The target is a glutaredoxin family protein from Aquirhabdus, possibly a single domain of it, and the binder is a nanobody.

Target sequence: MTWILYATQGCHLCENATLLLQQLAMARFVDWYHQDIIDLAQEETERLGLFIPVLKIKHEEHHWPFSLVELIQWHQEQHQTAVQIPSEILKSTD

Starting nanobody: QVQLVESGGGLVQAGDSLRLACAASGIKYDIQSMGWFRQAPGKEREYIARIYLSGGKTYYADSVKGRYTISRDNAKNTAYLQMNSLKPEDTANYYCAAGRSFFFLEKEEFYQYWGQGTQVTVSS

Co-folded model of the target and the binder:
């Protein structure tokens, strides 16, 4: 699962978010890339521009600030959700 | 996956120009930038230039500013480095790189993909 950091040039808070994500990427915990909000449709640029940096994980958006601890927790929740199937459902389907 | 292949290196005389090319294959939507680095014998690898793929904005290290121009051809997925007024101190192995970030791109750790390098030798 590749994470997306919505950002734009000249955004100092986006630089801080970039440094945090790079730490996790160097440890091979997450895979991520930048999306420049000026390349989006005007509606999305205006919506996201009030909150950048914004981290998109699957269908969820997380606004700055966020910490290294929160990033690690979101990574774990992403994997936990992928493997947690309630035993009653698993038993009935398989 | 993403593969980068440099070409255009060679032996030239001081004052000459040379154009390097970096052919990219497997480029995906997540590649945001391309850059050039160089490494002279016995020295650390040095940032030279970068181009942001969105909008084509370019940046240069002070050591080459005004002499080098980075560009790209979107149709061919190729980045170029035009090197003018070459000096013997420009002699190095030149590396192309591609990254998923558009911050801190003078630092090589922000580039995920690297070419094999192409040698440029400038004789006096």

The site spans a helical face, from the target's Cys14 to Met26, a neighbouring strand, from Asp31 to Asp36, and nearby residues such as Ala7, Thr8, Gln9 and Asp39. Numbering is sequential along each chain rather than by an antibody scheme. All structures and outcomes are computed predictions, and none has been confirmed by experiment.

The first mutant is Phe104Pro, in CDR3, where the phenylalanine rests on the target's helix at Glu15, Thr18 and Leu19. It ranks far worse than the start, with no reliable binding mode predicted. Proline probably removes a broad nonpolar surface while constraining the loop.

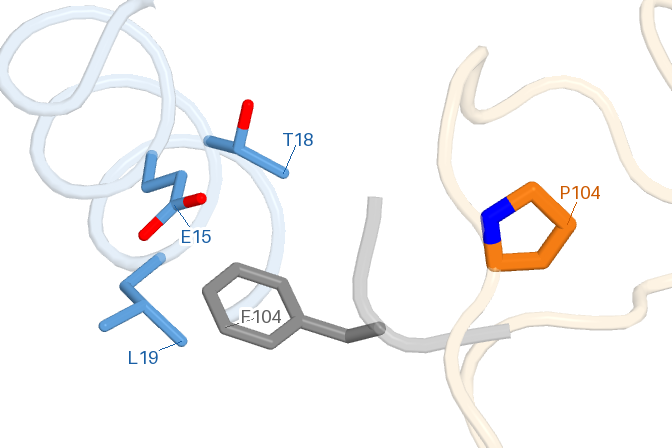
Phe104Pro overlaid on the earlier pose near target Glu15, Thr18 and Leu19, with the old side chain gray, the new one orange and target residues blue. Throughout, dashed lines are the polar contacts of just the one model drawn; a bond that most other predictions lack is treated as absent in the text.

Ser101Tyr replaces a small CDR3 residue that hydrogen-bonds to the target's His34. This mutant ranks better and becomes the current lead. The tyrosine lies against target Trp32 and His34 and hydrogen-bonds to Gln22 and Trp32, apparently filling space between helix and strand that serine cannot reach.

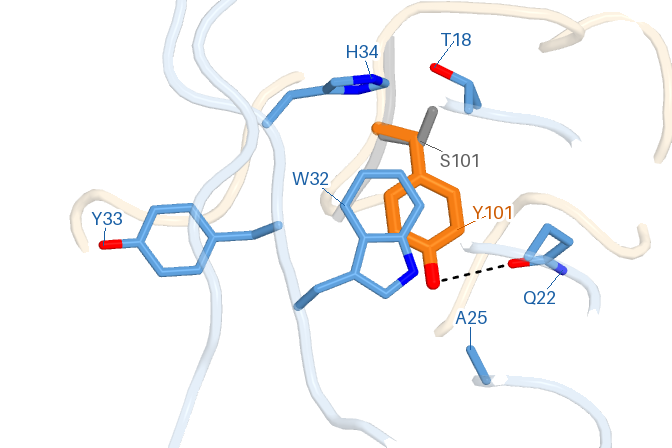
Ser101Tyr with target Gln22, Trp32 and His34.

Phe104Ser returns to the ring covering target Glu15, Thr18 and Leu19. The swap is predicted to be severely damaging, and the nanobody has no clear placement. Since serine does not stiffen the backbone as proline does, loss of the ring is the likelier common cause.

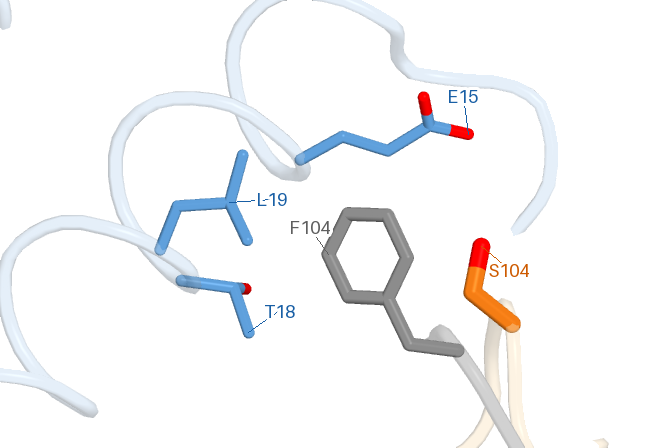
Phe104Ser overlaid on the earlier pose near target Glu15, Thr18 and Leu19.

The next mutant combines Asp30Ser in CDR1 with Lys57Ser in CDR2. The aspartate leans on target Tyr33, while the lysine only grazes target Gln9. Superior by the score, the pair is carried forward. Neither serine makes a lasting contact, but the binder's Tyr52 gains a hydrogen bond to target Asp36, and its Arg100 gains one to the backbone of target Trp32. Some packing on target His34 and Gln9 is lost. The benefit may be indirect and cannot be assigned to either swap.

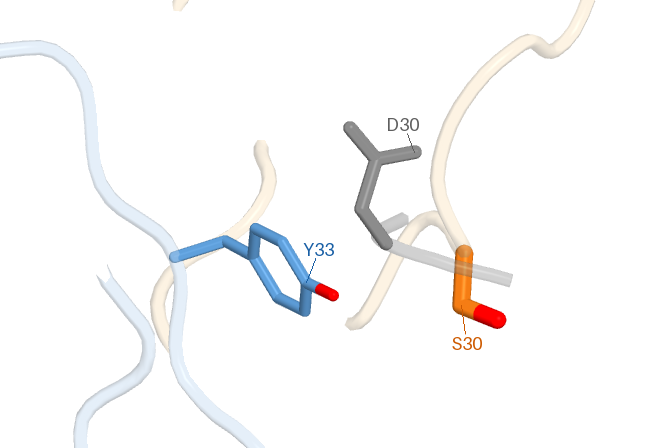
Asp30Ser with target Tyr33.

Phe102Tyr adds a hydroxyl to a CDR3 ring nestled among the target's Ala7, Thr8, His34 and Asp36, where the binder's backbone also hydrogen-bonds to Gln9 and His34. The mutant ranks far worse and yields no trustworthy complex. This recess may have neither room nor a partner for the hydroxyl.

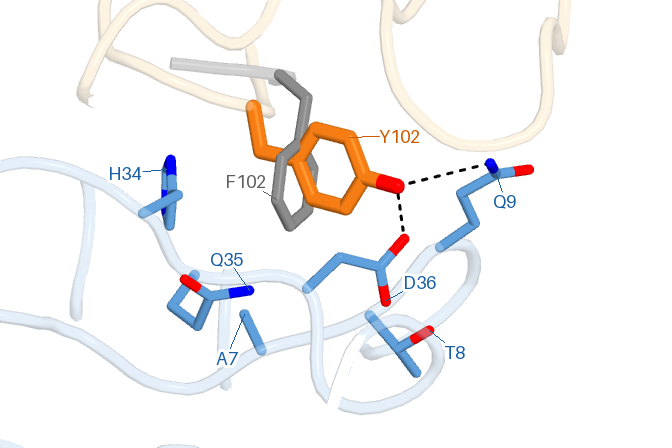
Phe102Tyr with target Ala7, Thr8, His34 and Asp36.

Phe102Met changes that same ring, together with Tyr29Asp in CDR1, where tyrosine hydrogen-bonds to target Thr2 and rests on Tyr33. The combination is predicted to be advantageous and becomes the current lead. Methionine keeps the ring's contacts, as a flexible nonpolar chain plausibly can, while Asp29 has no stable partner. The binder's Ser30, Gln32 and Tyr101 gain packing against target Tyr33, His34 and Gln22, respectively. Which swap helps is unresolved.

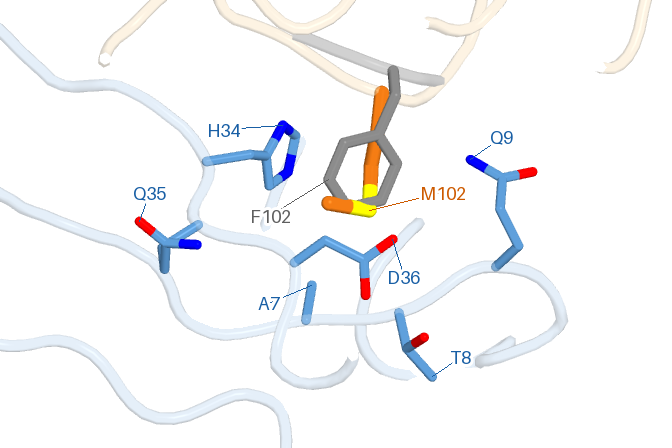
Phe102Met with target Ala7, Thr8, His34 and Asp36.

Tyr52Phe and Arg100Tyr come together. In CDR2, Tyr52 lies against target Gln9 and hydrogen-bonds to Asp36. In CDR3, Arg100 forms a salt bridge with target Asp31, rests on Tyr33 and pairs backbones with His34. This mutant is inferior by the score. The packing and backbone pairing survive, but the bond to Asp36 and the salt bridge vanish, so either acidic group may miss its partner.

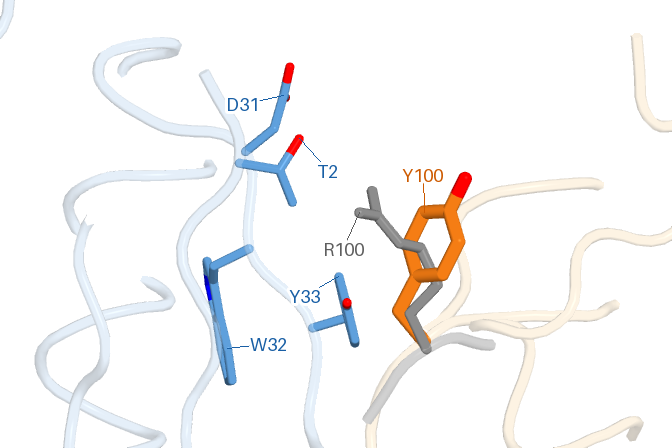
Arg100Tyr with target Asp31, Trp32 and Tyr33.

Phe103Tyr alters a CDR3 ring set among the target's Ala7, Cys14, Glu15, Thr18 and His34. It ranks worse. All those contacts remain, and the hydroxyl even adds a hydrogen bond to the backbone of target Thr8. The contacts do not explain the decline, though burying a polar group may cost more than the bond returns.

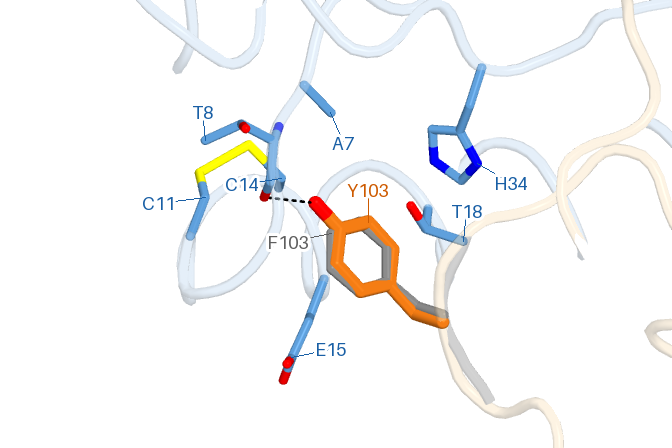
Phe103Tyr with target Thr8, Cys14, Glu15, Thr18 and His34.

Tyr52Arg with Tyr101Leu replaces both the tyrosine by target Gln9 and Asp36 and the one against target Gln22, Trp32 and His34. The predicted damage is large, and no dependable docking emerges. Arginine may fit poorly despite the nearby acid, or leucine may be a poor substitute for a flat ring.

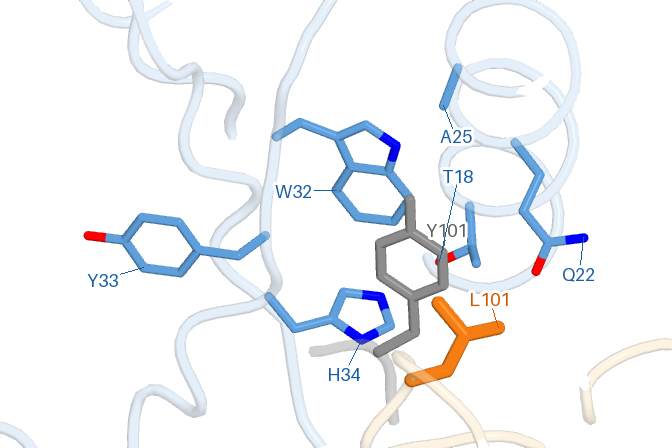
Tyr101Leu with target Gln22, Trp32 and His34.

Met102Tyr and Phe104Asn change the residue in the recess by target Ala7 and His34 and the ring over target Leu19. The mutant ranks far worse, with its position on the target uncertain. This agrees with the earlier single swaps at both positions, though the shares cannot be separated.

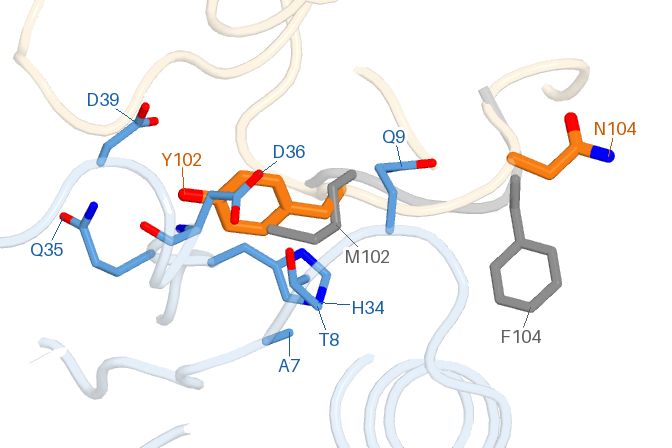
Met102Tyr and Phe104Asn overlaid on the earlier pose, with target Ala7, Thr8, His34 and Asp36.

Tyr52Phe with Tyr101Phe removes the hydroxyls from tyrosines that hydrogen-bond to target Asp36 and to target Gln22 and Trp32, respectively. The result is inferior by the score. Both rings stay in contact, and Phe101 also reaches target Tyr33, but the hydrogen bonds are gone. At least one hydroxyl therefore seems useful.

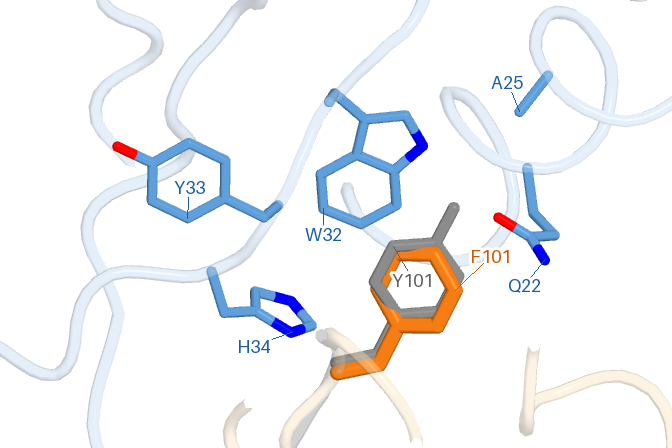
Tyr101Phe with target Gln22, Trp32, Tyr33 and His34.

Tyr52Asn with Tyr101Gly takes away both rings, from beside target Gln9 and from against target Trp32 and His34. This mutant ranks far worse. Asn52 finds no consistent partner, Gly101 only brushes the strand, and the nanobody shifts. Its Arg100 moves from target Tyr33 to Ala25 and Trp32, and its Ser54 loses a hydrogen bond to target Asp39. One or both rings probably help set the binder's orientation.

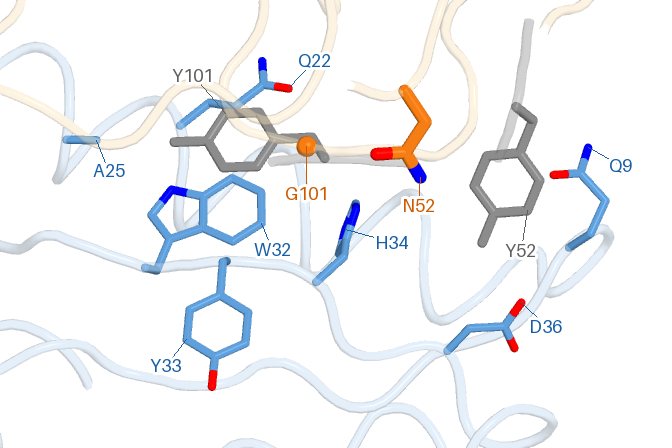
Tyr101Gly and Tyr52Asn with target Gln9, Gln22, Trp32, His34 and Asp36.

Gln112Asn shortens a CDR3 residue with no persistent target contact. It is predicted to be advantageous and joins the current lead. Asn112 also stays clear of the target, but the binder's Glu109 and Phe110 gain packing on target Met26 and Thr18. Meanwhile, its Tyr101 loses its hydrogen bonds and its Gln32 stops packing on target His34. The loop may settle differently, but these mixed changes offer no clear explanation.

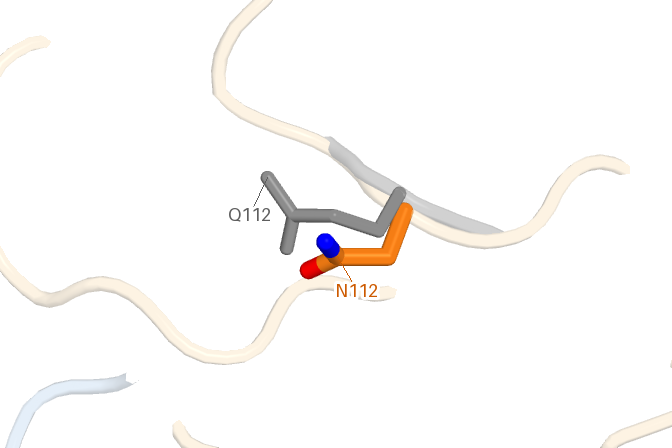
Gln112Asn, with no target residue near enough to draw.

Phe103Lys puts a positive charge in place of the ring against target Cys14, Glu15, Thr18 and His34. The swap is predicted to be severely damaging, leaving no credible arrangement of the complex. Despite the nearby glutamate, this spot seems to favor a nonpolar group, as the tyrosine mutant also suggests.

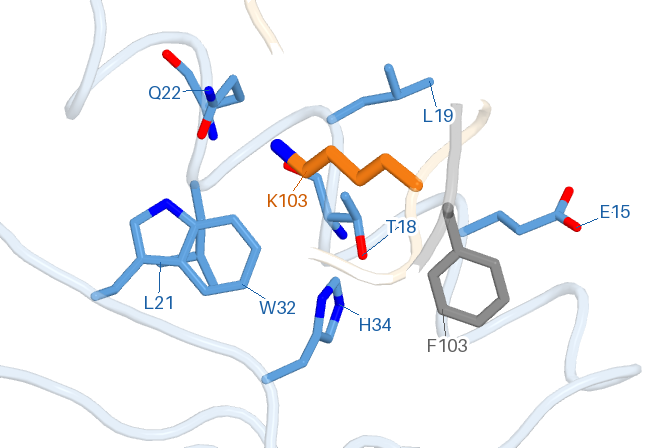
Phe103Lys overlaid on the earlier pose near target Glu15, Thr18 and His34.

Ser54Asn and Met102Gln alter a CDR2 serine that hydrogen-bonds to target Asp39 and the methionine among target Ala7, Thr8, Gln9, His34 and Asp36. The mutant is far inferior by the score. Asn54 merely skims Asp39, and Gln102 retains only its contacts with His34. Glutamine resembles methionine in length, so its polarity may be at fault, although the lost serine bond could also contribute.

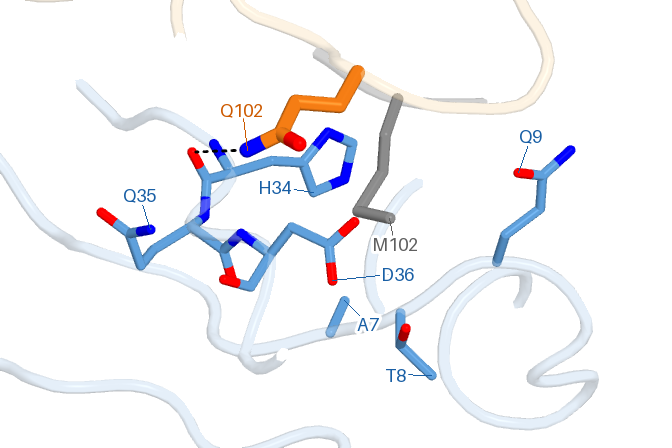
Met102Gln with target Ala7, Thr8, Gln9, His34 and Asp36.

Tyr101Ala trims the ring that now lies against target Gln22, Trp32, Tyr33 and His34. It ranks worse. Alanine makes only faint contact with His34. Because the lead's tyrosine no longer hydrogen-bonds, this suggests that its packing has value of its own.

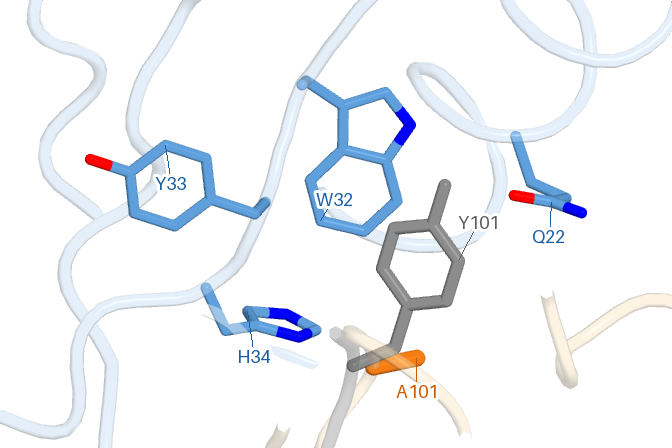
Tyr101Ala with target Gln22, Trp32, Tyr33 and His34.

Tyr101Ala is then paired with Phe104Asn, removing both that ring and the one on target Glu15, Thr18 and Leu19. This mutant ranks far worse. Both replacements hardly reach their target neighbours. The drop exceeds that for Tyr101Ala alone, again pointing to a need for nonpolar cover on the helix.

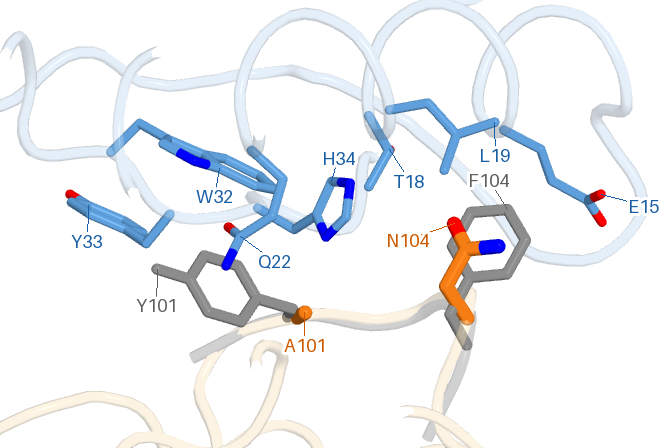
Tyr101Ala and Phe104Asn with target Glu15, Thr18, Leu19, Trp32 and His34.

The best design overall carries Tyr29Asp, Asp30Ser, Lys57Ser, Ser101Tyr, Phe102Met and Gln112Asn. It ranks far better than the start, and its interface is predicted with confidence.

Final nanobody: QVQLVESGGGLVQAGDSLRLACAASGIKDSIQSMGWFRQAPGKEREYIARIYLSGGSTYYADSVKGRYTISRDNAKNTAYLQMNSLKPEDTANYYCAAGRYMFFLEKEEFYNYWGQGTQVTVSS

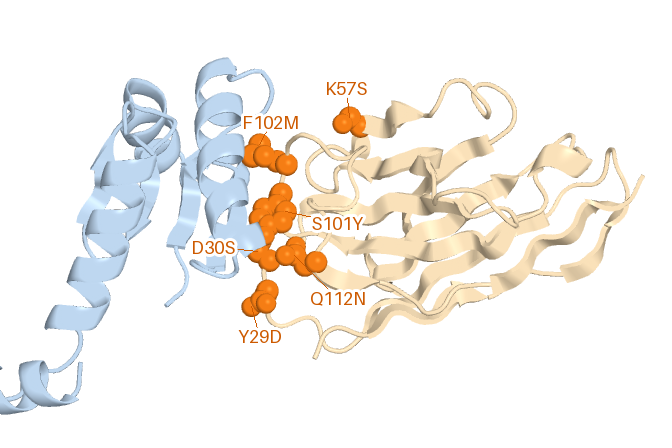
The final complex, with the target pale blue, the binder pale orange and side chains that differ from the start as orange spheres.

For this target, the predictions favor a run of bulky CDR3 side chains spanning helix and strand. Binder position 101 does best with tyrosine against target Gln22, Trp32 and His34. Position 102 accepts methionine or phenylalanine in the recess by target Ala7 and His34. Positions 103 and 104 favor phenylalanine against the helix, from target Cys14 to Leu19.

Around this core, the predictions support keeping the binder's Arg100, Tyr52 and Ser54 as partners for target Asp31, Asp36 and Asp39, although each is changed only in paired swaps. They argue against tyrosine at 102 or 103, lysine at 103, small or polar residues at 104, and shrinking the ring at 101. An added hydrogen bond or a nearby opposite charge does not ensure a predicted gain where a nonpolar side chain already fits.